# Side-chain preferences of a minibinder against a family 2 glycosyltransferase

The target was a glycosyltransferase family 2 protein from Rhodobacterales: MPTVHILMGTHNGAPHLGAQLQSFVDQTHDAWTLWVSDDGSADATRDQINRFGAAHPGRLGALQDGPGQGIAGNFLSLLMREELAGCWVAFSDQDDVWLPHKLARAVERLSALPDQRGIYASRTIHTDESLTPLGESKVHQRPFGFGNALVQNVLAGNTIVMPPETTDLVRRSASAALSAGVPFQDWWVYLVCAGADVPVIYDREPSMYYRQHRTNALGAASARRLDRFAKLRSRVYARWFSINLAALDQSRALLTPAAEGLLDRVTEWRSRPRLWRRSPSQLGLYRQTAGGDEVLR

The starting design was a 79-residue minibinder: MEDKYEIFERRFREKLRKNGFDLDEKISELFESGAEFVVDNFEELKTELLNEGEFSSDSLELYFEEVIEDIFYDWWLNN

Modelled complex:
Amino acid sequence: MPTVHILMGTHNGAPHLGAQLQSFVDQTHDAWTLWVSDDGSADATRDQINRFGAAHPGRLGALQDGPGQGIAGNFLSLLMREELAGCWVAFSDQDDVWLPHKLARAVERLSALPDQRGIYASRTIHTDESLTPLGESKVHQRPFGFGNALVQNVLAGNTIVMPPETTDLVRRSASAALSAGVPFQDWWVYLVCAGADVPVIYDREPSMYYRQHRTNALGAASARRLDRFAKLRSRVYARWFSINLAALDQSRALLTPAAEGLLDRVTEWRSRPRLWRRSPSQLGLYRQTAGGDEVLR
Amino acid sequence: MEDKYEIFERRFREKLRKNGFDLDEKISELFESGAEFVVDNFEELKTELLNEGEFSSDSLELYFEEVIEDIFYDWWLNN
Repeated sequence: MPTVHILMGTHNGAPHLGAQLQSFVDQTHDAWTLWVSDDGSADATRDQINRFGAAHPGRLGALQDGPGQGIAGNFLSLLMREELAGCWVAFSDQDDVWLPHKLARAVERLSALPDQRGIYASRTIHTDESLTPLGESKVHQRPFGFGNALVQNVLAGNTIVMPPETTDLVRRSASAALSAGVPFQDWWVYLVCAGADVPVIYDREPSMYYRQHRTNALGAASARRLDRFAKLRSRVYARWFSINLAALDQSRALLTPAAEGLLDRVTEWRSRPRLWRRSPSQLGLYRQTAGGDEVLR
Repeated sequence: MEDKYEIFERRFREKLRKNGFDLDEKISELFESGAEFVVDNFEELKTELLNEGEFSSDSLELYFEEVIEDIFYDWWLNN
């Protein structure tokens, strides 16, 4: 029974941290160690983590200060710790609830693979702030792959479990990703795994309650918000895309020849004026739900 | 078997199409001039689905935002 090293980023997590920590204690897979990177909490977060460590001797590997580069930097800085080399790793947010079978299922599914070469992710049960279920996350209908990863973040980070060789692969990319300022660690992990042709083990059985922290968006104001949404999102998507491409360019040694070829084509495509670009699908880029009813292409 | 997100997306697209707005054909119009029409159809569908008893208001707002985000990203990528 391998030890799973749980990496958790925190920032002012006191309201829901207790429930998250208890859900680690409730795991049927009893072999785990928690590592926490705190991004400057001003509430009781650090005190709660220290009390957890005192109450559960040997379960807290470290509580470190984050690098001040946001949530992705927290996770990447933890992943770079020497203690995690060759380890099983799971990512956790501070404010969810893991189902008791989460780690056991992930380890079982990955251990059944040849050489344990894969990455585990699952569906989630979306909830409100009070853990009242809203519904399960959608089922992805197209293959996971680099052409999808370049344009879509589809693996919920709080469900990701990596076996040792996948951990070491992602660890080799972590310094470059941190320096580039990649916007999301889960998206980066997907990019690297897909680019190295690491299979995704996507479990349709949900592994956790994923708490939603949205203000209720009333439909009466939605038209103005759709226009504002479009303008804000266009700038954000362009920035994320550019950062991820730059970070991948620094990580080419990790990519298969096919993935590196696609990266070359996407980079050249992106360099052209918008009016002269071919469609993304002609390059091999695709999203999981593009066009609604269609499956592939 | 369709999950609840898939049921919502199918019903929403069908409602828009019956009222003359096919998202696959008119994606650019959504973000230029069609927003109010699309929102009005969502609110009507929301009322219908709440009366059917299988969805909550919060779940329907979440699904609407997810459909719009996905459609917008696809539009942005192609334009």

The site combined a helical stretch of the target, including Leu226, Phe229, Arg233 and Tyr237, with Val151, Pro280, Arg287 and the strand residues His126 and Leu134. The binder engaged it mainly through helix 4. Each trial mutated the best design so far, termed the template. All structures, and every gain, loss or lack of change, were estimated by computation rather than measured.

## Trial 1: E36Q, E61S and Y73R

Binder Tyr73 hydrogen-bonded to the target's Val151 backbone and lay against Tyr237 and Arg287, while both glutamates were peripheral. The modelled interface deteriorated sharply, leaving no reliable pose. Repulsion between the new arginine and target Arg287 was a plausible cause, although Y73R was not tested alone.

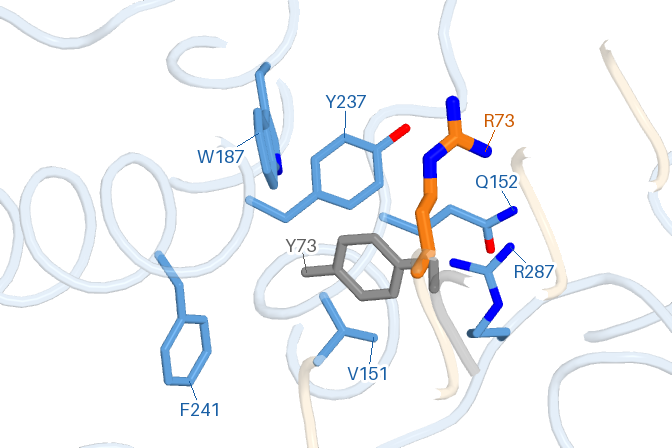
Y73R near target Val151, Tyr237 and Arg287, with the old side chain gray, the new one orange and target residues blue. Each close-up shows one of several predicted models, with close polar atoms joined by dashes; the text follows the consensus of the predictions, so the two can differ.

## Trial 2: D3P, E69Q and N78H

Binder Asp3 and Glu69 formed salt bridges with target Arg123 and Arg233, respectively, and Asn78 rested on target Pro280. Predicted binding was essentially unchanged, and the template was retained. Both bridges disappeared, as did Glu69's hydrogen bond to target Tyr237. New contacts, including a bridge from binder Asp70 to target Lys138, may have compensated.

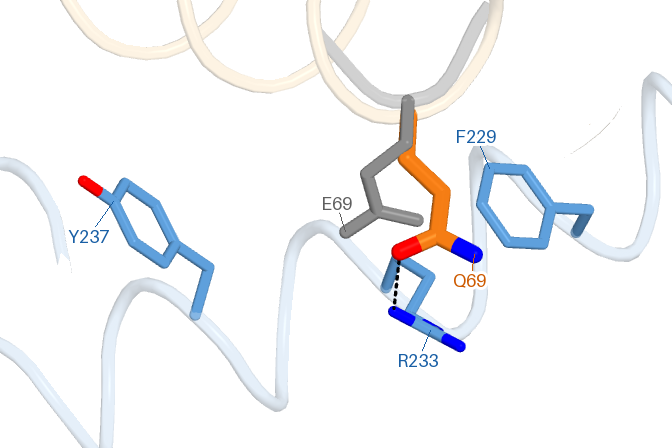
E69Q beside target Phe229, Arg233 and Tyr237.

## Trial 3: Y63F and E65D

In helix 4, Tyr63 grazed target Leu134, Gly135 and Glu136, while Glu65 had no persistent partner. The variant was superior by the score and became the template. Asp65 now lay against target Leu218, whereas Phe63 remained marginal. The shorter acid may have fitted better, but neither mutation was isolated.

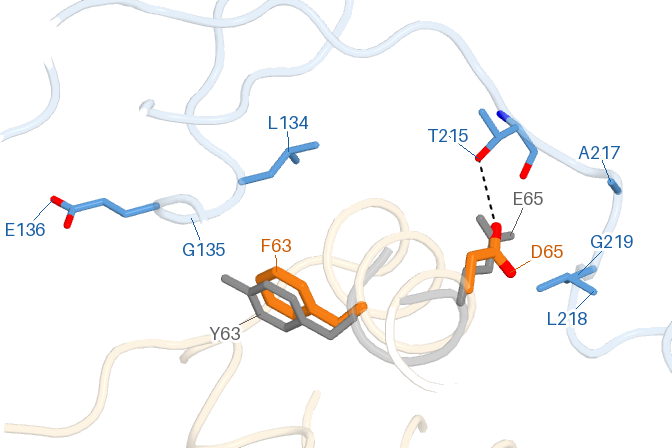
E65D and Y63F with target Leu134, Gly135 and Leu218.

## Trial 4: A35F, D65V and E69L

The binder's loop residue Ala35 touched target Ala223 and Leu226, Asp65 met Leu218, and Glu69 engaged Phe229, Arg233 and Tyr237. This variant was expected to be a much weaker binder and could not be placed reliably. Crowding by phenylalanine or removal of Arg233's charged partner might have contributed.

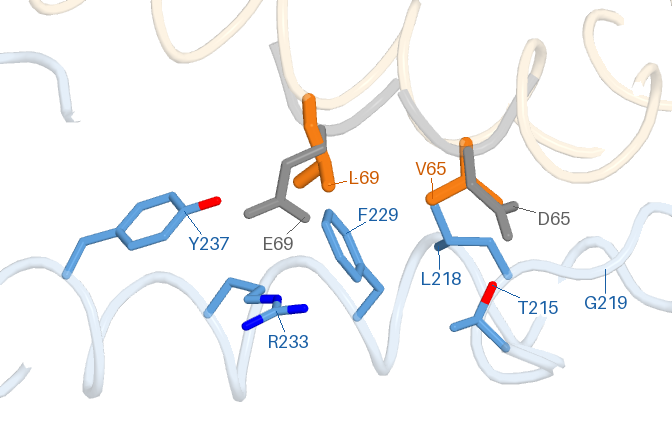
E69L and D65V, overlaid on the template's pose, near target Leu218, Phe229 and Arg233.

## Trial 5: E6I and D65G

Glu6, in helix 1, skimmed target Val139 and Gln141, and Asp65 contacted target Leu218. The modelled interaction held level, so the template stayed. Gly65 largely withdrew from Leu218, while Ile6 reached target Ala290 and Gly291, and binder Leu30 and Phe31 met target Leu226. The Asp65 contact thus appeared replaceable.

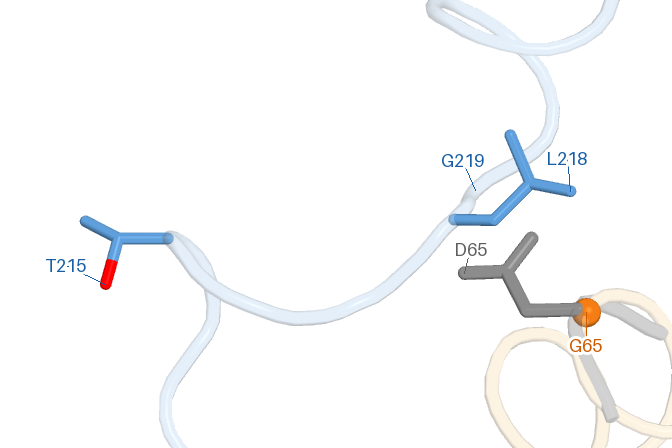
D65G beside target Thr215, Leu218 and Gly219.

## Trial 6: Y73Q

This mutation removed the helix 4 tyrosine that touched target Tyr237 and Arg287 and hydrogen-bonded to the Val151 backbone. The modelled interface improved, and Y73Q was carried forward. Gln73 gave up Val151 but hydrogen-bonded to both Tyr237 and Arg287, while binder Leu77 also gained contact with Arg287. A neutral amide, able to donate and accept hydrogen bonds, probably suited this polar pair better.

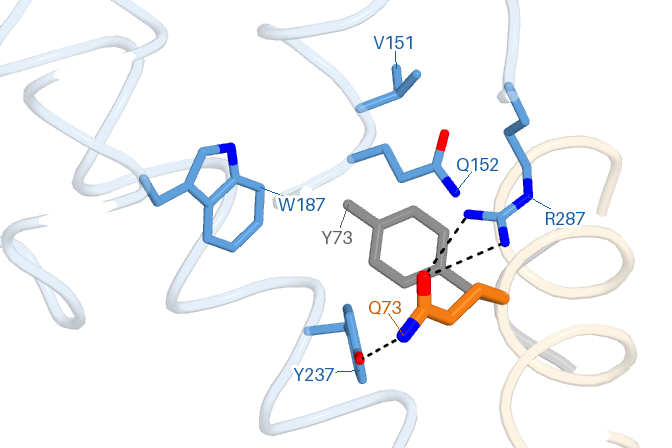
Y73Q among target Val151, Tyr237 and Arg287.

## Trial 7: D65E and Q73F

Binder Asp65 adjoined target Leu218, and Gln73 hydrogen-bonded to target Tyr237 and Arg287. By the score, the variant was far inferior. Both replacements kept their neighbours, but Phe73 made no hydrogen bonds, and binder Phe31 and Ile68 lost contact with target Phe229 and Leu226, respectively. Both polar and hydrophobic losses probably mattered.

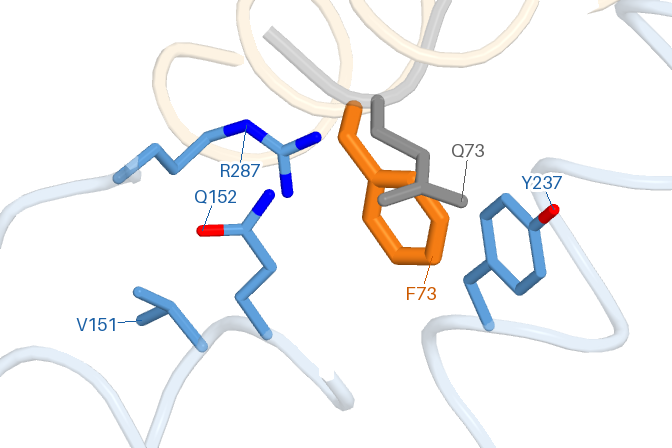
Q73F among target Val151, Tyr237 and Arg287.

## Trial 8: S57D, D58M and N79Q

Early in helix 4, Ser57 lacked a stable partner and Asp58 sat near the like-charged target Asp128. The terminal Asn79 made a backbone hydrogen bond with target Arg274. The modelled interaction got stronger, and all three mutations entered the template.

Met58 lay across target Asp128, Leu134 and Gln212, Gln79 added packing against Arg274, and Asp57 only brushed target Arg214. Binder Glu43 also gained a salt bridge with target Arg224. Exchanging charge repulsion for packing was a plausible explanation, though the individual contributions were unresolved.

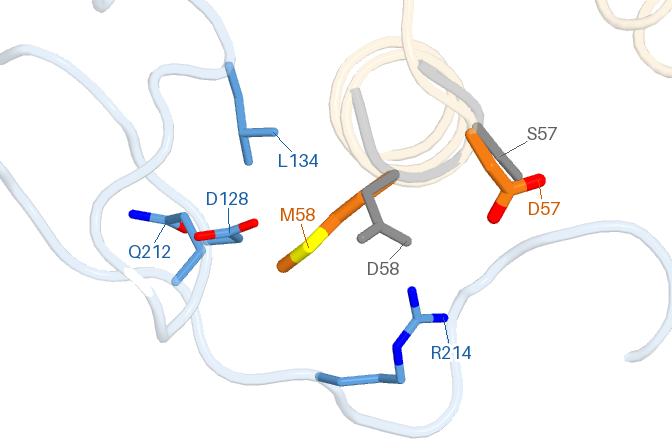
D58M and S57D with target Asp128, Leu134, Gln212 and Arg214.

## Trial 9: L23V and L30M

Leu23, in a binder loop, had no lasting target contact, while Leu30, in helix 2, leaned on target Leu226. Predicted binding became much weaker, and no dependable pose emerged. The contacts did not explain so large an effect, although the binder's own packing may have been disturbed.

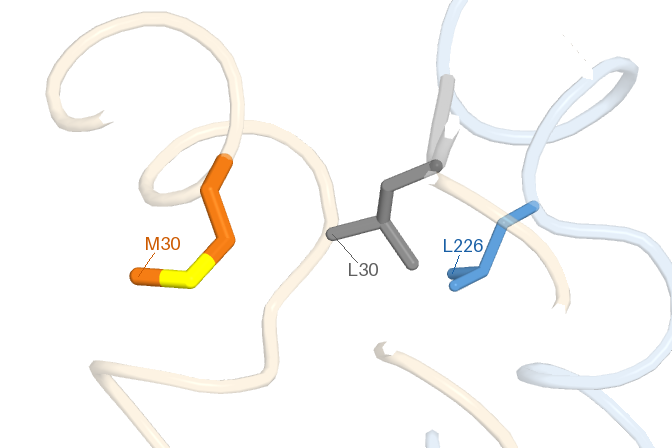
L30M, overlaid on the template's pose, beside target Leu226.

## Trial 10: E32G, E61D and N78S

Binder Glu32 grazed target Asp227, Glu61 had no regular partner, and Asn78 touched target Pro280 and made a backbone hydrogen bond with Arg274. The modelled interface deteriorated. Asp61 gained a salt bridge with target Arg214, but Ser78 disengaged and binder Leu62 left target His126. These losses, or a glycine weakening helix 2, may have outweighed the gains.

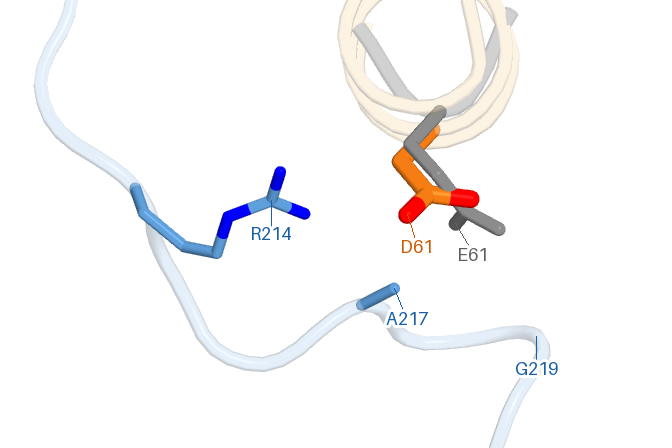
E61D near target Arg214, Ala217 and Gly219.

## Trial 11: L62F

Leu62, in helix 4, rested against target His126. The mutant was expected to be a weaker binder. Phe62 retained His126 and reached target Gln212, but binder Asp70 lost its backbone hydrogen bond with target Arg287. The larger ring may have altered how the helix sat.

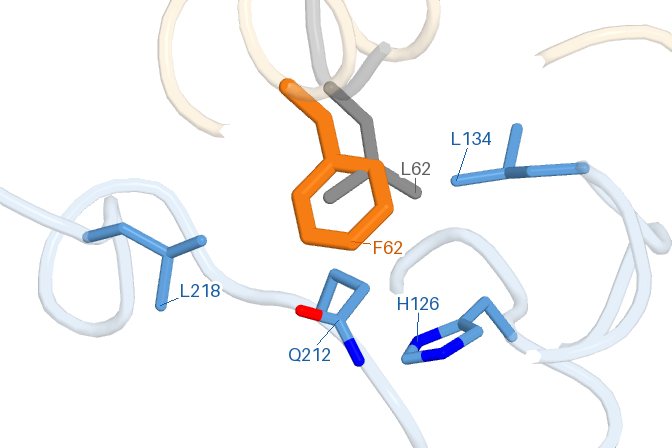
L62F among target His126, Leu134, Gln212 and Leu218.

## Trial 12: A35G

In this template, the loop residue Ala35 no longer contacted the target consistently. The mutation was neutral by the score and was not adopted. Gly35 merely skimmed target Leu226, suggesting that the methyl group contributed little.

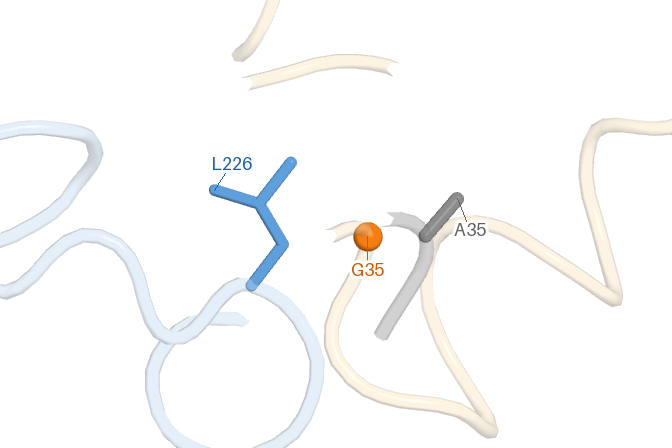
A35G beside target Leu226.

## Trial 13: F21L, E32G and L60A

Neither Phe21, in a loop, nor Leu60, in helix 4, engaged the target steadily, and Glu32 only brushed target Asp227. The modelled interaction got much weaker. None of the replacements made lasting contact, the binder shifted, and its Val39 and Glu43 both lost target Arg224. Smaller hydrophobic residues and a helical glycine may have loosened the supporting fold.

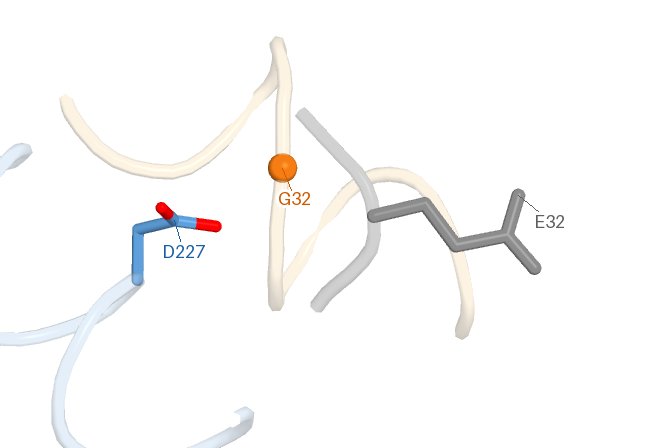
E32G beside target Asp227.

## Trial 14: G34A, F37L and V39M

The binder's loop residue Gly34 lightly touched target Leu226 and Asp227. In helix 3, Phe37 had no steady target partner and Val39 met target Arg224. The variant proved far inferior by the score, and its placement was uncertain. Loop strain, altered internal packing or crowding by methionine could each have been responsible.

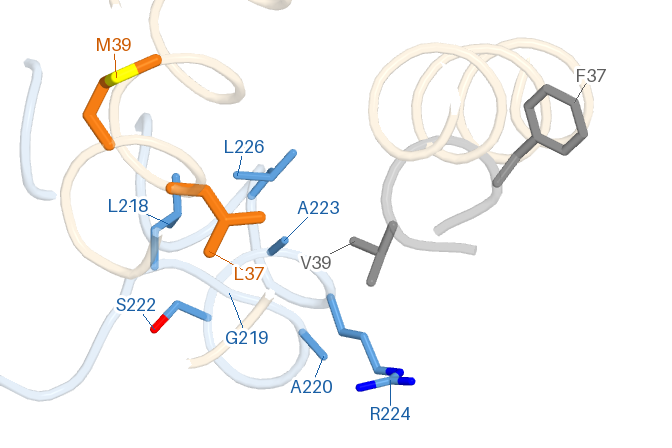
V39M and F37L, overlaid on the template's pose, near target Ala223, Arg224 and Leu226.

## Trial 15: Q73F

Binder Gln73, hydrogen-bonded to target Tyr237 and Arg287, was here replaced alone. The modelled interface deteriorated. Phe73 touched both residues without hydrogen bonding, and binder Leu77 lost Arg287, supporting the inferred value of the amide. The decline was smaller than in trial 7, hinting at an added cost from D65E, although the templates differed.

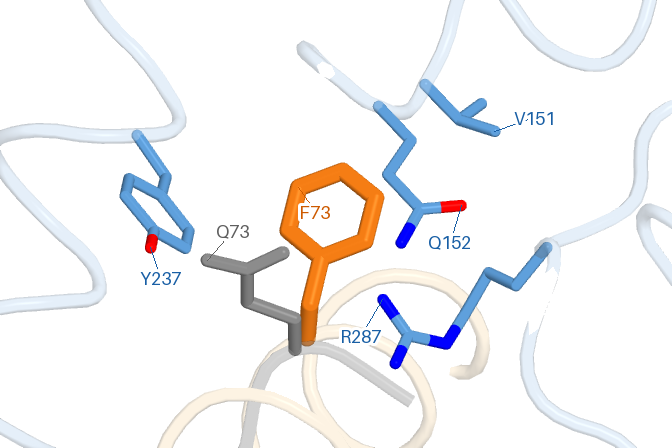
Q73F with target Val151, Gln152, Tyr237 and Arg287.

## The final design and the target's preferences

The best design was that of trial 8, which carried S57D, D58M, Y63F, E65D, Y73Q and N79Q and was expected to be a much stronger binder than the start.

Its sequence was: MEDKYEIFERRFREKLRKNGFDLDEKISELFESGAEFVVDNFEELKTELLNEGEFSDMSLELFFDEVIEDIFQDWWLNQ

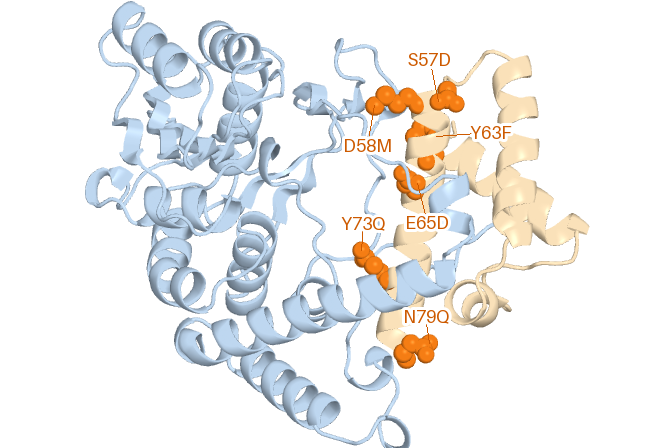
The final complex, with the target pale blue, the binder pale orange and side chains differing from the start as orange spheres.

The predictions favored an interface carried by helix 4. Its hydrophobic Ile68, Phe72, Trp75 and Trp76 covered the target surface from Leu226 to Phe241, and Leu77 met target Val151 and Pro280, although none of these was varied. The clearest preferences were for a neutral hydrogen-bonding glutamine over either aromatic residue tried at binder position 73, and for leucine over phenylalanine at 62.

Combined mutations pointed more tentatively to an uncharged, flexible residue at binder position 58, opposite target Asp128, a short side chain at 65, and amides at 78 and 79 near target Arg274. Acids at 43, 69 and 70 complemented the target's arginines, though the bridge from 69 appeared replaceable.

The predictions disfavored combinations that placed arginine at 73, added hydrophobic residues at 35, 65 and 69, put glycine in helix 2, or reshaped hydrophobic residues such as Phe21, Leu30 and Phe37, which may support the binder's fold.